# Side-chain swaps in a minibinder against a Rhodocyclales DNA-binding domain-containing protein

A surface that mixes acidic and nonpolar side chains poses a chemical problem: a binder must cover the greasy groups without burying charges that have no partner. The target here, a DNA-binding domain-containing protein from Rhodocyclales, presented such a site across its helices and loops, and the binder was a 73-residue helical miniprotein. All structures and binding outcomes below were computed, and none was measured.

Target sequence: MHAAFAEALLSPESDHPPGLRTWNGSDPGPRFAVYRNNLVVSLVDALADTYPVVQEMVGVEFFRAMAREFVRLQPPSSPVLAHYGAGFAEFIAAFPPAASLPYLPDLARLEMMRVEVYHAADDAPAMRVLHSRHAVASLWSAHQVDDVDAALAQVDPAVAEIALVLRNGLDVLVMRIGEVP

Starting binder: MARRLSIEEQRRYIKELFEIVKDADDKLKPVQYFYAYVRIDQLSNELVSDEEVEEILREIKRSFRRMEILLRK

A model of the two together, with the target as the first chain:
């Protein structure tokens, strides 16, 4: 399978792997459709685990539809799904349905930084700094309280912020360490 | 009870979605309406309960409310 698949991709006579045409160009068997759907659901769930505040901000329905499109365009290259979606912020930034939510790409960048800091090697500095044109540290923090609506009402998303993401033991902290008027 | 949504039920939930978004800012209407519609349509091809669909509609209402709070800044 691996060698034959790679050869099909590189062959000048083929636009796709030999087995793939039967699944893409005709009515795919129910077994393949079930397998593909289960993989997509697992990847969307992995994105939701990585980007919980992005999901809460846009809502589960918007998030899952957006994530499914990302999965279709950027399937995983590694079995380690904790970092799946490294390109998600860039995808959001180029995703026309999310154009009215300009703070969303950097909010996603902030959440991926939390994952990166969490998994950083023990002997390396476990911190990242994000300079954003938007109030993403404040937006993230607003989702950590009981009354999210009230907290969001106090945030102006257009206020630029500098966010620090820092691992402290088993916890990952998000702190606003500056803002630009 | 888990079941597929009838065409009449789909139309009812789409109408409820439209009522949720009719007063929303014009920037948000097509984005949330399209994605919420796509999700409700997907559920119509699965076995779902009325309770699950009602929860989806509540979540959509909440997400619109939050995005509108930020739009008014």
């Amino acid at each position: 399978m691996h060698a034959a698949f790679a050869e099909a991709l590189l062959s000048p006579e083929s636009d796709h792997p030999p087995g793939l045409r039967t699944w893409n160009g005709s009515d795919p068997g129910p077994r393949f459709a079930v397998y593909r759907n289960n993989l997509v659901v697992s990847l969307v769930d992995a994105l939701a685990d990585t980007y919980p505040v992005v999901q809460e901000m846009v809502g589960v329905e918007f998030f899952r539809a957006m994530a499914r499109e990302f999965v279709r365009l950027q399937p995983p290259s590694s079995p380690v799904l904790a970092h799946y979606g490294a390109g998600f912020a860039e995808f959001i930034a180029a995703f026309p349905p999310a154009a009215s939510l300009p703070y969303l790409p950097d909010l996603a960048r902030l959440e991926m930084m939390r994952v990166e800091v969490y998994h950083a090697a023990d002997d390396a500095p476990a911190m990242r700094v994000l300079h954003s044109r938007h109030a993403v540290a404040s937006l993230w923090s607003a989702h950590q309280v009981d009354d999210v609506d009230a907290a969001l009402a106090q945030v102006d998303p257009a206020v630029a912020e500098i966010a620090l993401v820092l691992r402290n033991g088993l916890d990952v902290l998000v702190m606003r360490i500056g803002e630009v008027p | 009870m888990a079941r597929r949504l009838s065409i009449e039920e789909q139309r009812r939930y789409i109408k409820e979605l439209f009522e949720i978004v009719k007063d929303a800012d014009d920037k948000l209407k097509p984005v949330q309406y399209f994605y919420a519609y796509v999700r409700i349509d997907q559920l119509s091809n699965e076995l779902v309960s009325d309770e699950e669909v009602e929860e989806i509609l509540r979540e959509i209402k909440r997400s619109f409310r939050r995005m509108e709070i930020l739009l008014r800044k």

In the starting model, the binder's fourth helix ran from target Glu61 toward target Leu152, while its second helix rested on target Phe62. Each variant was built on, and compared with, the working design, meaning the best one found up to that point.

## Ile69→Leu

Ile69→Leu was predicted to diminish binding. Ile69, in the binder's fourth helix, had packed against target Asp149, Leu152 and Ala153, and the variant could not be placed reliably. Leucine has the same volume but branches one carbon farther out, so this patch may be sensitive to shape. The swap was dropped.

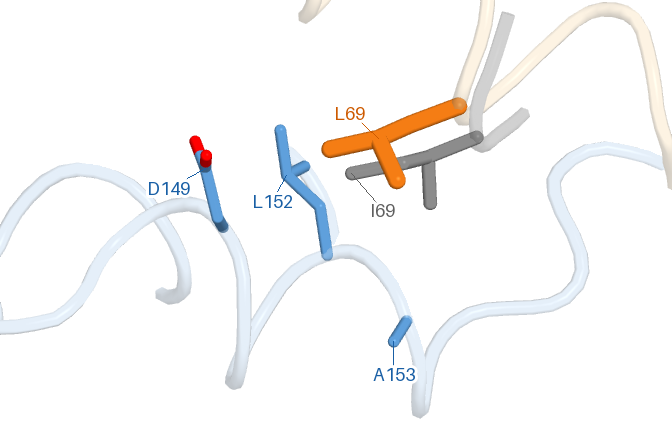
Ile69→Leu beside target Asp149, Leu152 and Ala153, with the old side chain gray, the new one orange and target residues blue. Only one of the repeated predictions is pictured each time, with dashes for its possible hydrogen bonds; a bond that most other predictions lack is treated as absent in the text.

## Met67→Trp

Met67→Trp was predicted to diminish binding sharply. The fourth-helix methionine had rested on target Leu101, and no dependable complex emerged with tryptophan. A rigid indole probably could not adopt the shape of the slender, flexible chain it replaced. Met67 stayed.

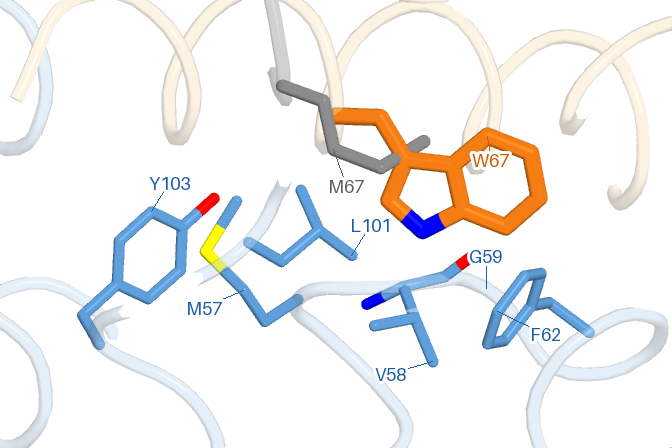
Met67→Trp near target Met57, Val58, Phe62, Leu101 and Tyr103.

## Gln32→Asn + Ile60→Val

Together, Gln32→Asn + Ile60→Val were predicted to diminish binding greatly, and both were discarded. Neither original residue, in the binder's second and fourth helices respectively, had kept a steady hold on the target, yet the variant's placement became uncertain. The contacts did not explain this, although shortening both side chains may have disturbed the binder's own fold.

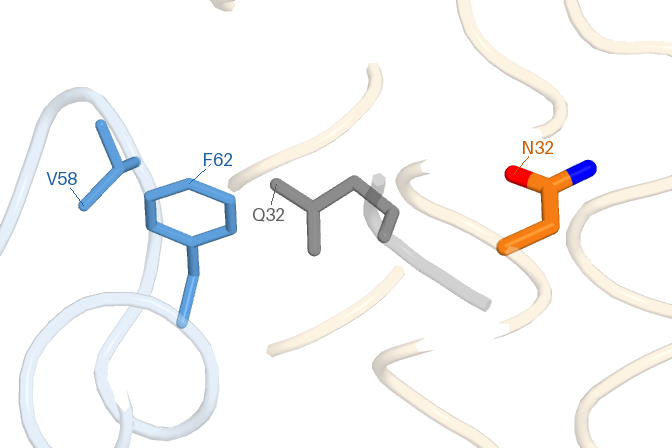
Gln32→Asn near target Val58 and Phe62.

## Glu59→Tyr

For Glu59→Tyr, the prediction was much diminished binding. This fourth-helix glutamate had packed on target Val60 and hydrogen-bonded to its backbone, whereas the tyrosine variant had no trustworthy pose. A carboxylate accepts backbone hydrogen bonds well, and a bulky phenol was probably a poor substitute. The working design was unchanged.

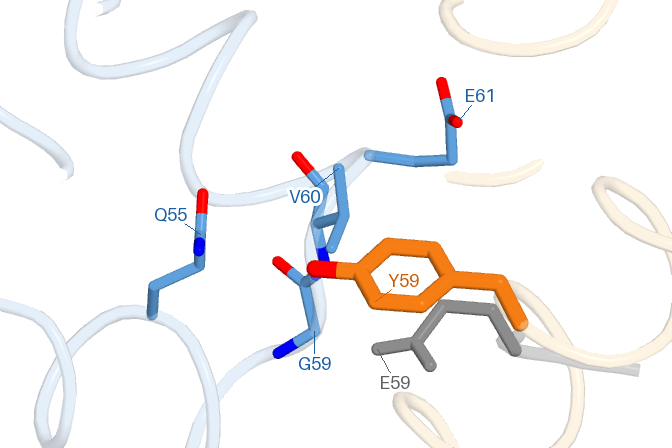
Glu59→Tyr beside target Gln55, Gly59, Val60 and Glu61.

## Leu28→Ile

Leu28→Ile was predicted to diminish binding by a wide margin and was rejected. Leu28, in a binder loop, had only grazed target Ser100 and Leu101, but with isoleucine the binder could not be positioned with confidence. So light a contact did not account for the loss; branching next to the backbone may have altered the loop.

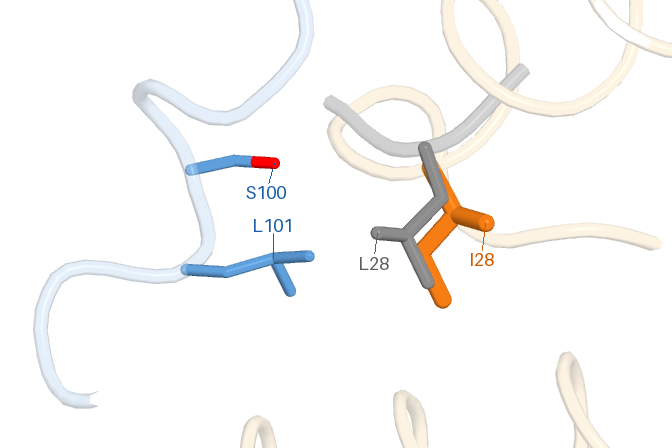
Leu28→Ile near target Ser100 and Leu101.

## Lys27→Arg + Tyr35→Ser

Lys27→Arg + Tyr35→Ser was predicted to leave binding essentially unchanged. Lys27, in a binder loop, had brushed target Ser100, and Arg27 formed a hydrogen bond to that residue through its own backbone. In the second helix, Tyr35 had packed on target Phe62, while the small serine only skimmed Val58 and Phe62.

The pose shifted, and binder Gln42 came to rest on target Glu61 as binder Ile56 left it. Gains and losses may have offset each other. Neither swap was carried forward.

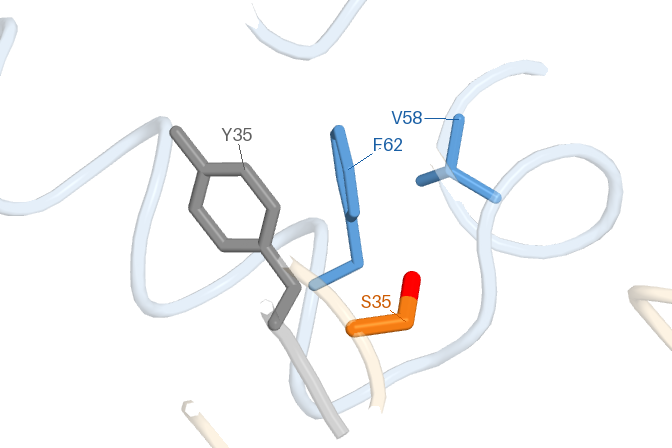
Tyr35→Ser beside target Val58 and Phe62.

## Arg66→Ser + Ile69→Leu

Binding was predicted to diminish steeply with Arg66→Ser + Ile69→Leu, and no credible pose remained. Arg66, in the binder's fourth helix, had formed salt bridges with target Glu56 and Asp149 and packed on Val148 and Leu152. Serine has neither the charge nor the reach for this. The loss exceeded that from Ile69→Leu alone, suggesting that removing the arginine added to the damage. Both swaps were set aside.

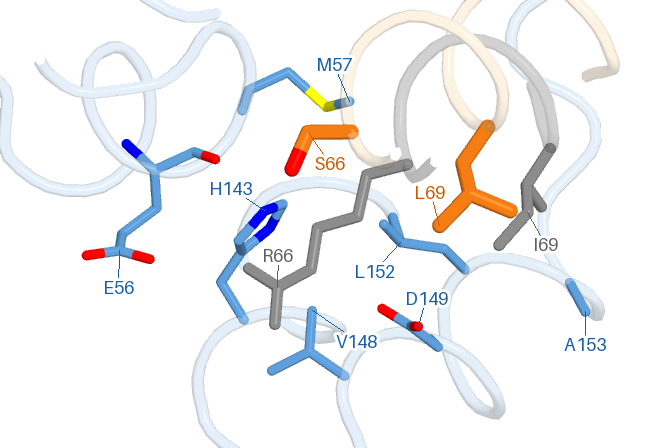
Arg66→Ser + Ile69→Leu among target Glu56, Val148, Asp149, Leu152 and Ala153.

## Leu28→Tyr + Val31→Leu

Leu28→Tyr + Val31→Leu was predicted to diminish binding severely. Binder Leu28 had lain at the edge of target Ser100 and Leu101, and Val31, in the second helix, had packed on target Phe62. The variant lacked a reliable placement. Crowding by the larger side chains was plausible, but neither could be blamed individually, and neither was kept.

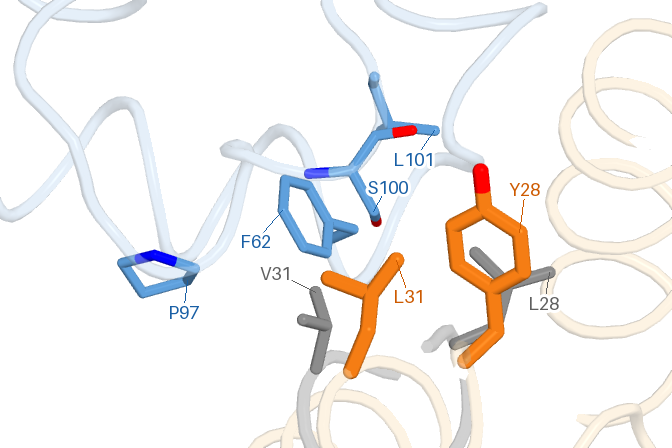
Leu28→Tyr + Val31→Leu near target Phe62, Pro97, Ser100 and Leu101.

## Met67→Leu

The predicted effect of Met67→Leu was to diminish binding greatly. Leucine preserved the nonpolar character of the residue that had met target Leu101, yet no convincing complex resulted. Taken with the tryptophan variant, this suggested that the position depended on methionine's unbranched, adaptable shape. Methionine was retained.

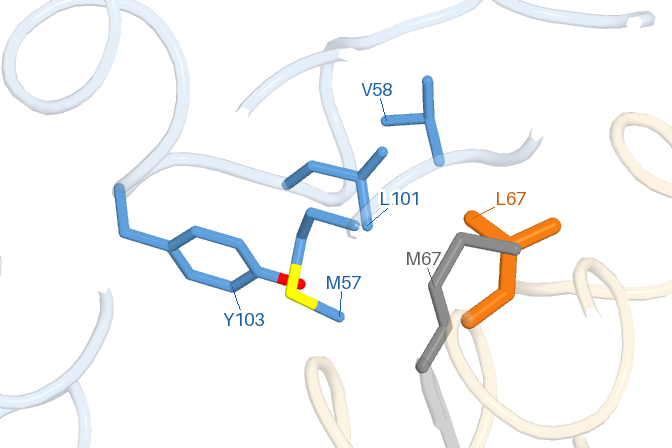
Met67→Leu near target Met57, Val58, Leu101 and Tyr103.

## Lys73→Glu

Lys73→Glu was predicted to diminish binding strongly and was not adopted. The binder's terminal lysine had hydrogen-bonded to the backbone of target Ala153 and packed along Ala153, Val155, Asp156 and Pro157. With glutamate, the pose was unresolved. A carboxylate cannot donate a hydrogen bond to a backbone carbonyl, and it was probably also repelled by Asp156.

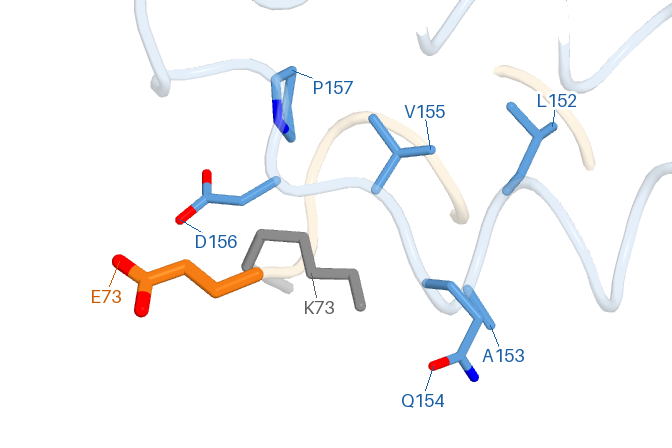
Lys73→Glu beside target Ala153, Val155, Asp156 and Pro157.

## Tyr33→Glu

Tyr33→Glu was predicted to boost binding. Tyr33, in the binder's second helix, had made no lasting target contact, and the glutamate only grazed target Phe5. The pose shifted, however: binder Ile14 packed on target Leu9 and binder Ala36 on Phe5, while the salt bridge from binder Arg62 to target Glu56 was lost. The benefit probably came from this reseating more than from any contact of the glutamate itself. This variant became the working design.

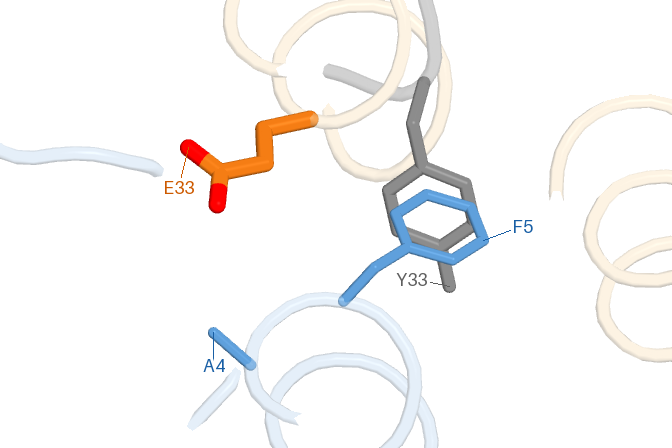
Tyr33→Glu near target Ala4 and Phe5.

## Phe18→Met + Gln42→Leu

Added to that design, Phe18→Met + Gln42→Leu was predicted to boost binding further. Phe18, in the binder's first helix, had packed on target Ala6, whereas methionine found no steady partner. In the third helix, Gln42 had lightly touched target Glu61 and Arg68, and leucine kept only the touch on Glu61.

Binder Ile14 also left target Leu9, and hydrogen bonds from the binder's Lys27 backbone to target Ser100 and from binder Tyr35 to the target's Val58 backbone disappeared. These losses did not explain the gain, which could not be assigned to either swap. Both entered the working design.

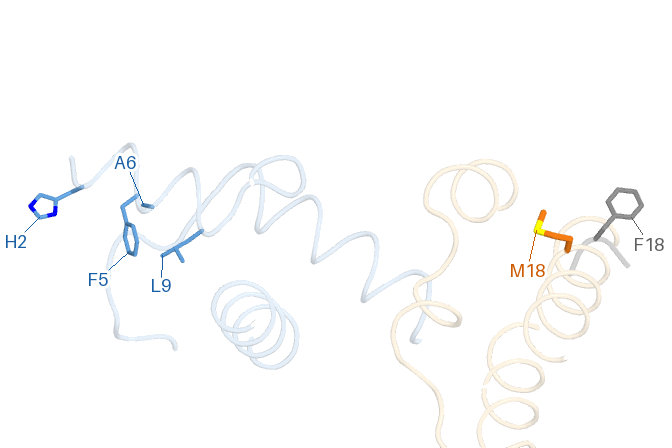
Phe18→Met near target His2, Phe5, Ala6 and Leu9.

## Arg65→Glu

With Arg65→Glu, binding was predicted to diminish drastically. The fourth-helix arginine had formed a salt bridge with target Asp149, and the variant could not be seated with any certainty. Reversing the charge presumably turned that attraction into repulsion. Arg65 remained.

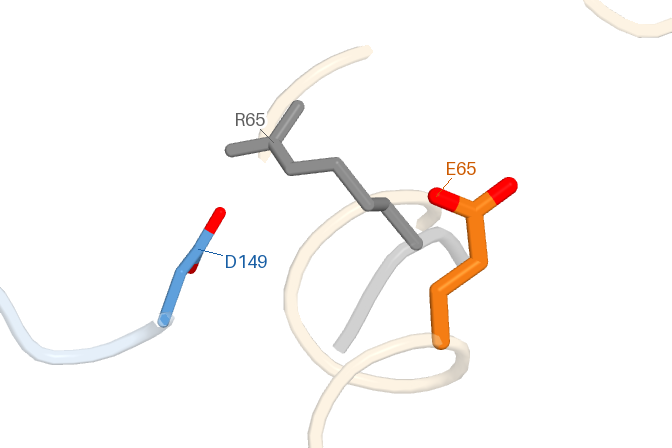
Arg65→Glu beside target Asp149.

## Asp41→Lys + Glu59→Met

Asp41→Lys + Glu59→Met was predicted to diminish binding heavily. Asp41, in the binder's third helix, had paired with target Arg68, while binder Glu59 had packed on target Gly59 and Val60 and hydrogen-bonded to the Val60 backbone. No reliable pose survived. Lysine would oppose the arginine's charge and methionine is a poor hydrogen-bond acceptor, so either could have been responsible. Both were discarded.

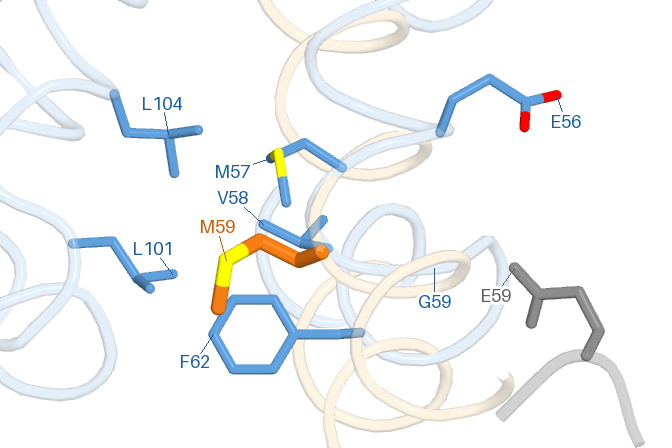
Glu59→Met with target Glu56, Met57, Val58, Gly59 and Phe62.

## Glu59→Asp

Glu59→Asp was predicted to boost binding and was kept. Aspartate gave up the packing on target Gly59 but preserved both the contact with Val60 and the hydrogen bond to its backbone. Nearby, binder Arg62 gained a hydrogen bond to the backbone of target Glu56, and binder Ser63 packed on target Val58. Unlike tyrosine or methionine, aspartate retained the carboxylate, and its shorter reach may have drawn the fourth helix closer.

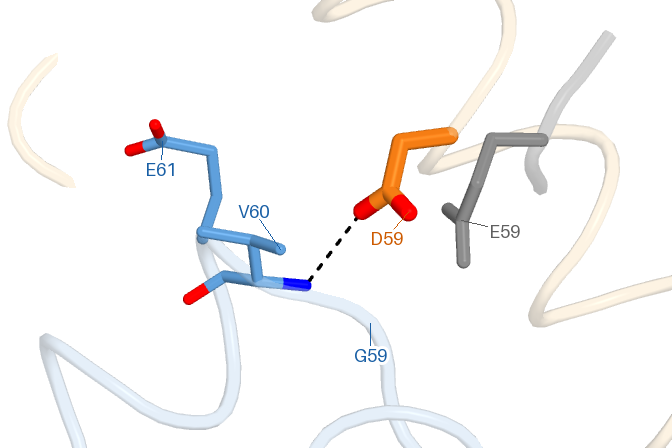
Glu59→Asp beside target Gly59, Val60 and Glu61.

## The final design

The best design carried Phe18→Met + Tyr33→Glu + Gln42→Leu + Glu59→Asp. It was predicted to bind far better than the starting design, with a confidently modelled interface.

Final binder: MARRLSIEEQRRYIKELMEIVKDADDKLKPVQEFYAYVRIDLLSNELVSDEEVEEILRDIKRSFRRMEILLRK

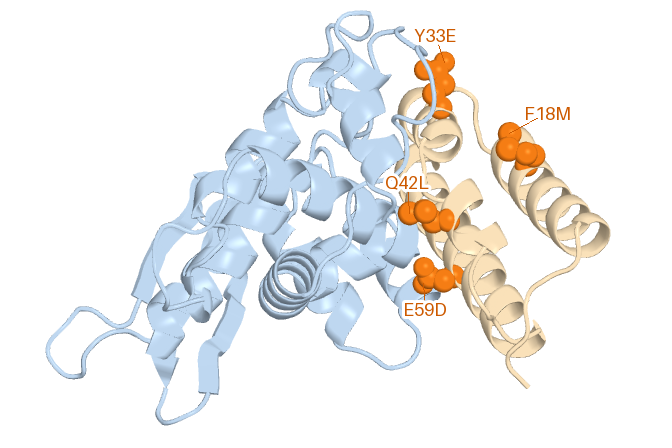
The final complex, with the target pale blue, the binder pale orange and side chains that differ from the start shown as orange spheres.

## What this target wants from a binder

The predictions favored an interface carried by the binder's fourth helix. They preferred a short carboxylate at binder position 59, against the backbone of target Val60, and positive side chains at 65, 66 and 73: Arg65 for target Asp149, Arg66 for Glu56 and Asp149, and Lys73 for the Ala153 backbone. Among these charges, shape appeared to matter, with flexible Met67 on target Met57 and Leu101, and branched Ile69 on Leu152 and Ala153. Binder Leu70, never varied, covered target Met57, Tyr103, Leu139, Leu152 and Pro157.

The second helix supplied another nonpolar patch in the final model. Binder Val31, Phe34 and Tyr35 gathered on target Phe62, Pro30 and Phe34 met Pro97, and Tyr37 reached Thr22 and Phe32. Of these, Tyr35 appeared replaceable, at least alongside Lys27→Arg. Glutamate was favored over tyrosine at binder position 33.

The predictions argued against acids at binder positions 65 and 73, loss of the carboxylate at 59, and seemingly mild nonpolar exchanges at 28, 67 and 69.